Designing a minibinder against the flagellar secretion chaperone FliS

Target, FliS: MTYNQINNVIQQYGQIANTGGVQDASPHKLVQMLLNGAIDRIASAKGHMLRGNIPEKTRFINSAINIIGGLRESVNKDRGGDLGQNLFSLYEYMETRLFDANLKNDPTLLDEVTNLIGEIREAWDQIPAEKRTMSYMQAASASMSAMAG

Starting binder: DDDDDDDKKDKKKIAKEIAKNFNNFEGYIEDAFDLFRKFVKWLAENGLEDLDSEEELFDAALEFVESLKSQ

Predicted complex (target, then binder):
């Protein structure tokens, strides 16, 4: 891959950020926001559950399920042997637990999922910035090769 | 049905094992890149190119992940 091909992909990211005014838009940021968002939605659902506000509890639980479903859909199960399959299954488990929490009105199931997401978020946040940049260039390289034909 | 404590213990152990192995993270970042590429495409298709804040970006990301479940 040539230097100019890599710059085109980076400029596409920069163009989106410039047109939207969002300078930190990145693959890592997207996943970070989704992990944080799931925790926030679960916390909101728990508050509504404890207050007996069933419509709002259900709305926030469904939002968390959708976020976790998006994360699950992003997992390449073939990568890393069992770890990819385990992560996919872990997200599936979280979705099932959130559904059961809503059905049973059980806040301890919300706490369980929060703790599981918290483990993943902590590790995600610790990925060094230079490693993130290197991985983006590698992924961009593969995409540019597919288009260069 | 009240016997799901074994599954809970297993999943907590798996979550910790995944977290410990995030140091070999190239694959997870590549997955994030693929998700992000889909998100940017989705933003363009839905006319959401002029996001001004992190809050607006997050709200768009919520709509995006909902669209993945629909189709």
């Amino acid at each position: 891959m040539t230097y100019n091909q890599i710059n085109n992909v980076i400029q596409q990211y920069g163009q989106i950020a410039n047109t939207g005014g969002v300078q930190d838009a990145s693959p890592h940021k997207l996943v970070q926001m989704l992990l944080n968002g799931a925790i926030d939605r679960i916390a909101s659902a728990k508050g509504h559950m404890l207050r007996g506000n069933i419509p709002e509890k259900t709305r926030f639980i469904n939002s968390a399920i959708n976020i976790i479903g998006g994360l699950r859909e992003s997992v390449n199960k073939d990568r890393g042997g069992d770890l990819g399959q385990n992560l996919f299954s872990l997200y599936e488990y979280m979705e099932t637990r959130l559904f059961d929490a809503n059905l049973k009105n059980d806040p301890t199931l919300l706490d369980e999922v929060t703790n599981l997401i918290g483990e993943i978020r902590e590790a995600w946040d610790q990925i060094p910035a230079e490693k993130r940049t290197m991985s983006y260039m590698q992924a961009a390289s593969a995409s540019m090769s597919a288009m260069a034909g | 049905d009240d016997d799901d404590d074994d599954d809970k213990k297993d999943k907590k152990k798996i979550a910790k094992e995944i977290a410990k192995n995030f140091n070999n993270f190239e694959g997870y970042i590549e997955d994030a890149f693929d998700l992000f590429r889909k998100f940017v495409k989705w933003l363009a298709e839905n006319g959401l190119e002029d996001l001004d804040s992190e809050e607006e970006l997050f709200d768009a990301a919520l709509e995006f992940v909902e669209s993945l479940k629909s189709q």

All structures and effects described here are computed predictions, and none has been checked by experiment.

Mutant 1. The starting binder, our first incumbent, takes four changes: phenylalanine 36 to leucine, aspartate 52 to valine, valine 65 to proline and leucine 68 to valine. Binder Phe36 rests against target Tyr13, Ala25, Ser26, Pro27 and Leu30, and Val65 against target Leu34 and Gly70; the other two make only glancing contact. With these installed, the binder is predicted to be far inferior. No reliable complex emerges. Proline may disrupt helix 3, and leucine may underfill the ring's site.

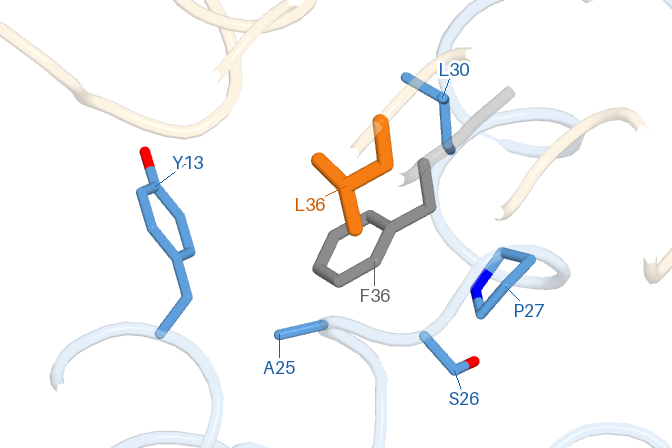
Phenylalanine 36 to leucine near target Tyr13, Pro27 and Leu30, with the old side chain gray, the new one orange and target residues blue. Here and below, any dashes link polar atoms that lie close in one sampled model; the text counts only contacts that most of the models share.

Mutant 2. In helix 2 we change aspartate 31 to tyrosine and phenylalanine 39 to leucine. Binder Asp31 lies along target Ser74 to Asn76, hydrogen-bonds to the Asn76 backbone and forms a salt bridge with Arg79. Binder Phe39 touches target Leu30. The pair weakens predicted binding. Leucine keeps its contact, while tyrosine reaches target Val31, Leu71 and Trp124 and hydrogen-bonds to Tyr91. These gains probably fail to replace the carboxylate's lost bonds.

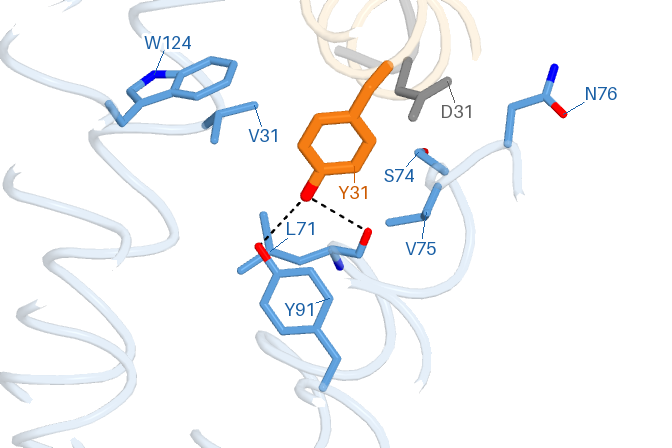
Aspartate 31 to tyrosine, with target Val31, Ser74, Asn76, Tyr91 and Trp124.

Mutant 3. In helix 1 we change alanine 15 to leucine, beside target Glu119, and phenylalanine 22 to tryptophan, against target Ala123 and Trp124. Summary for the pair: a predicted setback. Leucine adds target Leu116 and Ile120, and tryptophan keeps the old partners. The contacts do not explain the loss, although the extra bulk may crowd the helix.

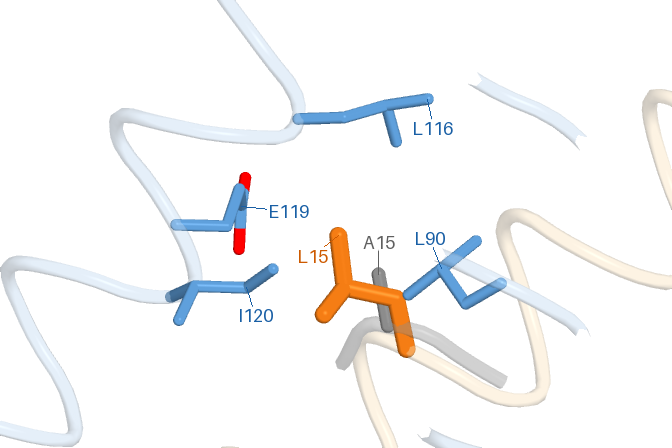
Alanine 15 to leucine, with target Leu90, Leu116, Glu119 and Ile120.

Mutant 4. We change phenylalanine 22 to valine, against target Ala123 and Trp124, and valine 65 to tyrosine, against target Leu34 and Gly70. This variant's affinity is estimated to be much lower than the incumbent's. Valine no longer reaches target Trp124. Tyrosine spreads onto target Leu30, Leu71 and Ser74, while binder Asp31 loses its hydrogen bond to target Asn76. Plausibly one change leaves a gap and the other displaces a useful neighbour.

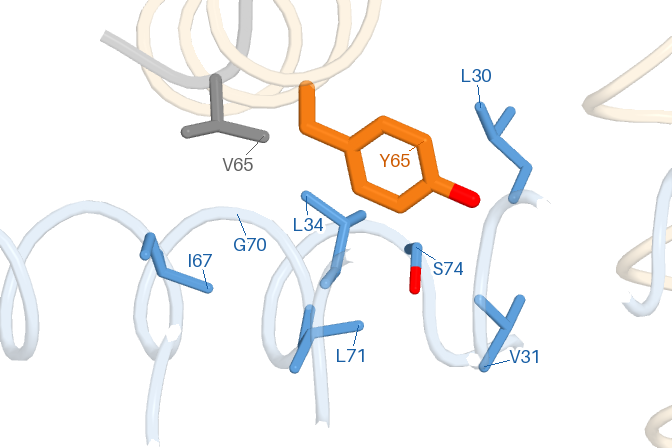
Valine 65 to tyrosine, with target Leu30, Leu34, Gly70, Leu71 and Ser74.

Mutant 5. We change leucine 35 to histidine and phenylalanine 39 to tyrosine. Both original side chains lean on target Leu30, and binder Leu35 also meets target Ser74. With these installed, the binder is expected to be far inferior. It has no dependable position on the target. Both changes bring polar groups to a hydrophobic patch, where shedding their water is probably costly.

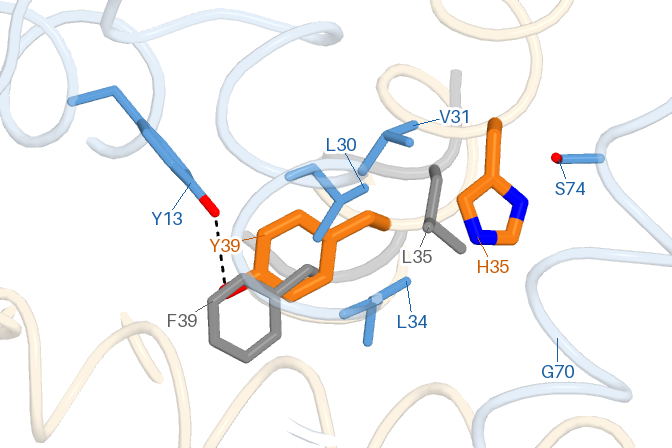
Leucine 35 to histidine and phenylalanine 39 to tyrosine, near target Leu30, Val31, Leu34 and Ser74.

Mutant 6. Early in helix 2 we change tyrosine 28 to leucine, against target Leu87, and alanine 32 to isoleucine, against target Pro27 and Trp124. The changes weaken modelled binding. Leucine only grazes the target. Isoleucine adds target Val31, but binder Ile29 loses target Trp124, Ile127 and Tyr136. A larger residue at 32 may prop the helix away, while the smaller one at 28 falls short.

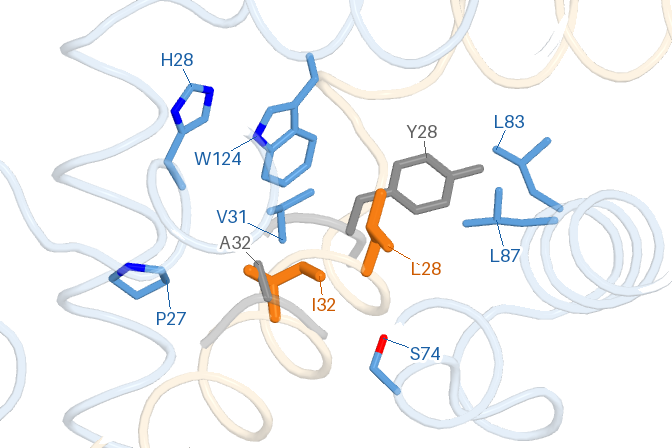
Alanine 32 to isoleucine and tyrosine 28 to leucine, with target Pro27, Val31, Leu87 and Trp124.

Mutant 7. We change arginine 37 to glutamate in helix 2 and leucine 51 to alanine in the following loop. The arginine just brushes target Ser143, and the leucine target Gly20 to Val22. Summary for the pair: a predicted improvement, and both are carried forward in a new incumbent. Glutamate touches target Ile6, and the Ala51 backbone hydrogen-bonds to that of target Val22. A smaller side chain may let the loops approach, though the charge reversal could matter too.

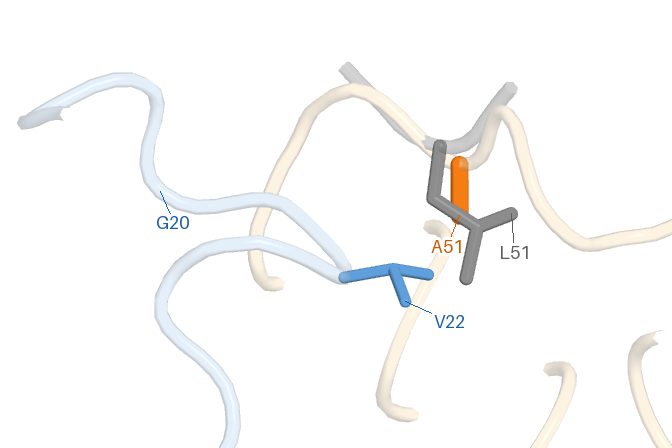
Leucine 51 to alanine, with target Gly20 and Val22.

Mutant 8. We change phenylalanine 22 to methionine and isoleucine 29 to leucine. Binder Phe22 now contacts target Ile120, Ala123, Trp124 and Ile127, and Ile29 contacts target Trp124, Ile127, Ser135 and Tyr136. Affinity is estimated to be higher than the incumbent's, so both changes stay. Methionine keeps all its predecessor's partners except Ile120, and leucine adds target Lys131 and Arg132. Flexible methionine and helix-friendly leucine may fit this shared hydrophobic surface with less strain.

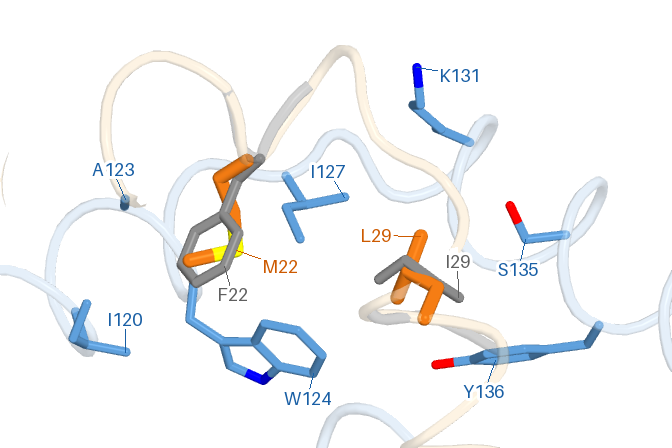
Isoleucine 29 to leucine and phenylalanine 22 to methionine, with target Ala123, Trp124, Ile127, Lys131 and Tyr136.

Mutant 9. We change alanine 19 to isoleucine, which starts in light contact with target Glu119 and Ala123, and glutamate 30 to glutamine, which starts in a salt bridge with target Arg79. With these installed, the binder is predicted to be far inferior. Neutral glutamine leaves the arginine for target Ala139. Isoleucine presses on Glu119 and Ala123, and salt bridges from binder Asp4 to target Arg97 and binder Lys16 to target Glu119 disappear. Lost charge pairing and a shifted helix 1 may both contribute.

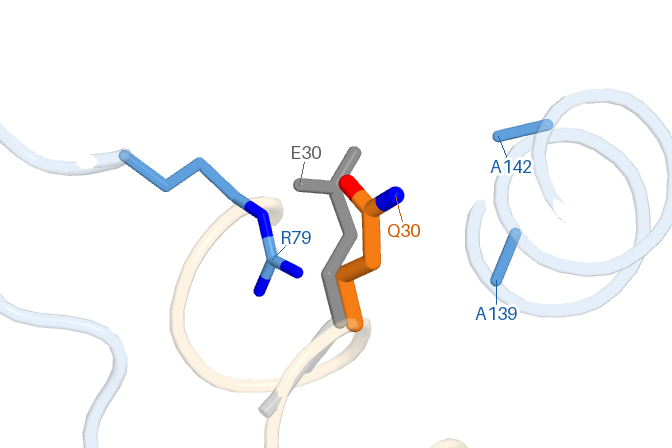
Glutamate 30 to glutamine, with target Arg79, Ala139 and Ala142.

Mutant 10. We change aspartate 31 to serine and phenylalanine 36 to tyrosine. The aspartate holds target Arg79 and the Asn76 backbone; the ring covers target Ile10, Ala25 to Pro27 and Leu30. The pair weakens predicted binding. Serine hydrogen-bonds to the backbone of target Ser74, and tyrosine to that of Ala25 while keeping most of the ring's contacts. As in mutant 2, new hydrogen bonds seem a poor exchange for the aspartate's interactions.

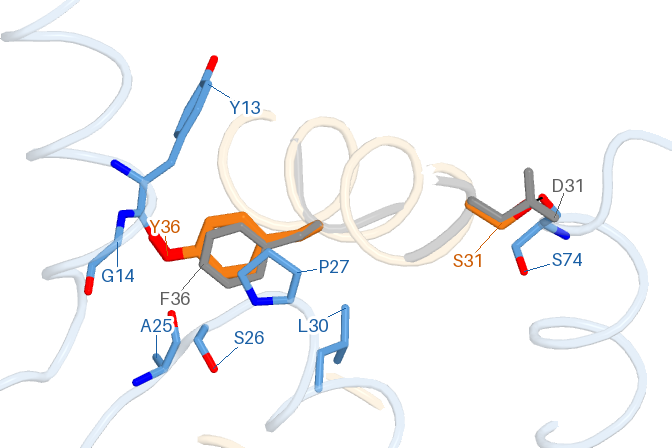
Phenylalanine 36 to tyrosine and aspartate 31 to serine, with target Tyr13, Ala25, Pro27, Leu30 and Ser74.

Mutant 11. We change aspartate 4 to glutamate, at the salt bridge to target Arg97, and phenylalanine 36 to valine, on the patch around target Pro27. Summary for the pair: a large predicted setback. Glutamate keeps Arg97 and adds target Lys104. Valine touches target Tyr13, Pro27 and Leu30 but loses Ile10, Ala25 and Ser26. The missing ring is the likelier cause, consistent with mutant 1.

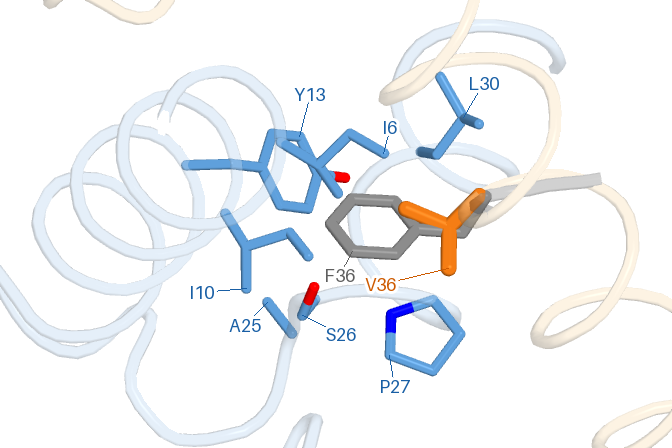
Phenylalanine 36 to valine, with target Ile10, Tyr13, Ala25, Ser26, Pro27 and Leu30.

Mutant 12. We change methionine 22 to isoleucine, against target Ala123, Trp124 and Ile127, and glutamate 37 to aspartate, at the fringe of target Ile6. Affinity is estimated to be lower than the incumbent's. Aspartate has no lasting contact, and isoleucine misses Trp124, as valine did. Reach seems to matter at position 22, although the tryptophan mutant suggests that size alone is not enough.

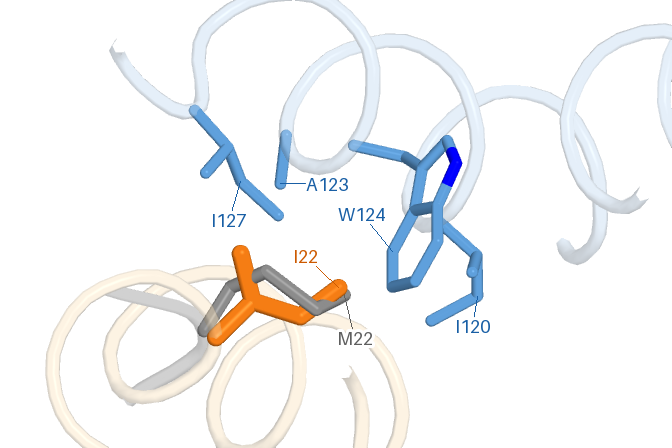
Methionine 22 to isoleucine, with target Ile120, Ala123, Trp124 and Ile127.

Mutant 13. We change lysine 16 to arginine, phenylalanine 33 to leucine, aspartate 50 to valine and alanine 51 to leucine. Binder Lys16 pairs with target Glu119, and Phe33 covers target Pro27, Tyr136, Ala139 and Ala140. Binder Asp50 has no regular partner, and Ala51 now only skims target Val22. With these installed, the binder is expected to be inferior. Arginine keeps the salt bridge, Leu33 retains only Pro27, and the loop gains little. Binder Phe25 also leaves target Gly80 and Leu83, so the cause is hard to place.

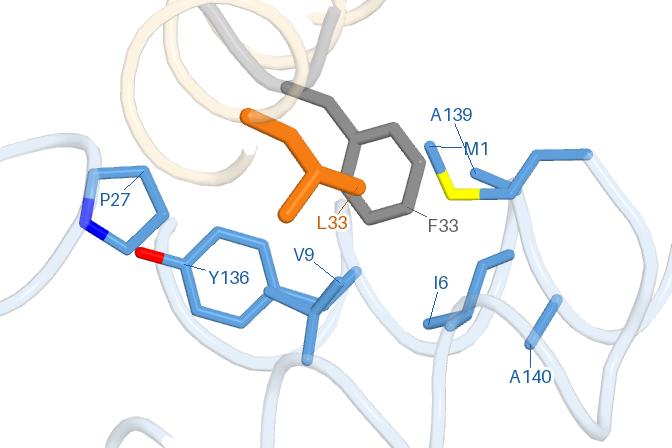
Phenylalanine 33 to leucine, with target Pro27, Tyr136, Ala139 and Ala140.

Mutant 14. We change tyrosine 28 to valine, phenylalanine 39 to leucine, glutamate 54 to valine and lysine 69 to asparagine. Binder Tyr28 touches target Leu83 and Leu87 and hydrogen-bonds to the Leu83 backbone. Binder Phe39 meets target Leu30, Glu54 pairs with target Lys29, and Lys69 hydrogen-bonds to target Asn66. The set weakens modelled binding. Leu39 and Asn69 keep their partners, but Val28 turns to target Trp124 and Val54 to target Val22. Losing the tyrosine's hydrogen bond and the salt bridge plausibly outweighs this new packing.

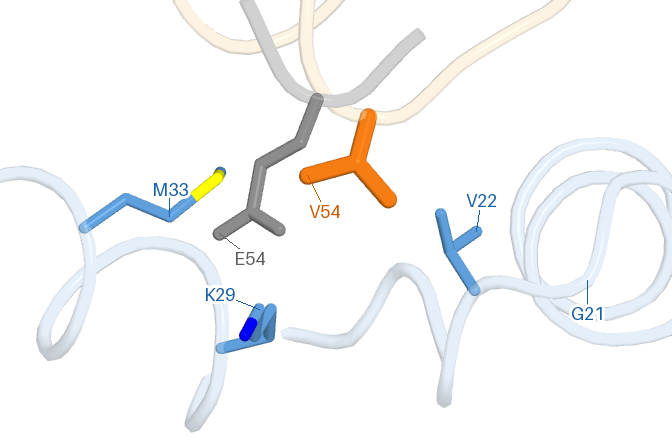
Glutamate 54 to valine, with target Gly21, Val22, Lys29 and Met33.

Mutant 15. We change aspartate 5 to lysine, phenylalanine 33 to glutamate, alanine 44 to glutamine and lysine 69 to valine. Binder Asp5 and Ala44 lack stable contacts, Phe33 covers target Pro27, Tyr136, Ala139 and Ala140, and Lys69 bonds to target Asn66. Summary for the set: a predicted improvement, and all four are carried forward. Lys5 remains free, Glu33 touches target Pro27 and Met134, Gln44 hydrogen-bonds to target Ser143, and Val69 meets target Gly69. Binder Phe36 and Val40 now cover target Tyr136 and Ala139, so repacking may compensate for the lost ring. No single change can take the credit.

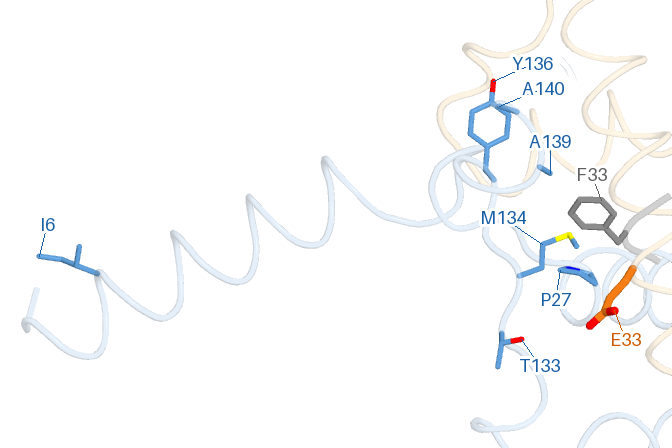
Phenylalanine 33 to glutamate, with target Pro27, Met134, Tyr136, Ala139 and Ala140.

Mutant 16. We change leucine 43 to valine, against target Val22, and aspartate 52 to serine, just within reach of target Gly21. Affinity is estimated to be lower than the incumbent's. Valine keeps its partner, and serine remains peripheral, near target Asn18 and Gly21. Farther away, binder Asn23 loses a hydrogen bond to target Lys131, and binder Phe25 moves from target Gly80 and Leu83 to Ile127 and Lys131. The local contacts offer no clear explanation.

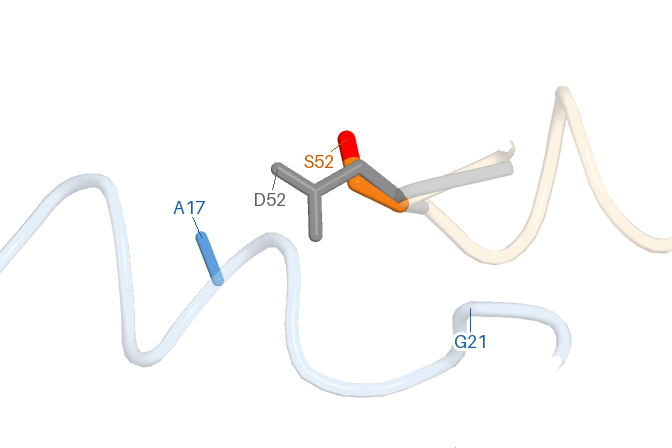
Aspartate 52 to serine, with target Ala17 and Gly21.

The best design overall is mutant 15, which includes the changes from mutants 7 and 8. It is predicted to bind far better than the starting binder, and its interface is modelled with confidence.

Final binder: DDDDKDDKKDKKKIAKEIAKNMNNFEGYLEDAEDLFEKFVKWLQENGLEDADSEEELFDAALEFVESLVSQ

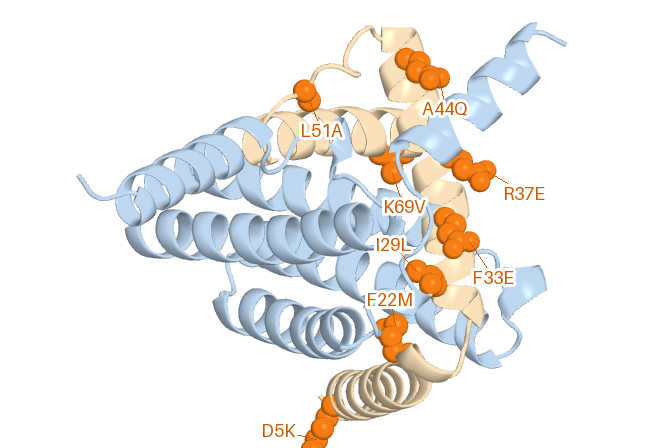
The whole final complex, with the target pale blue, the binder pale orange and side chains that differ from the start as orange spheres.

Every mutant combines changes, so lessons about single positions are inferences. The predictions favor a hydrophobic centre with well-matched shapes: binder Phe36, Leu35 and Phe39 around target Leu30, Met22 and Leu29 against target Trp124, and Tyr28 on target Leu83 and Leu87. Binder Ile18, Leu57, Phe58 and Leu62 extend this packing, though they are never varied. Small side chains suit binder positions 15, 19, 32 and 51, and compact valine suits 65.

Around that centre, the predictions favor acidic residues at binder 30 and 31 for target Arg79, at 54 for target Lys29 and at 4 for target Arg97, with a basic residue at 16 for target Glu119. Binder position 33 can do without its ring, at least alongside Lys5, Gln44 and Val69. They argue against removing the salt bridges, shrinking binder Phe36 or Tyr28, putting valine or isoleucine at 22, bringing polar groups to target Leu30, placing proline in helix 3, and adding bulk where the fit is already close.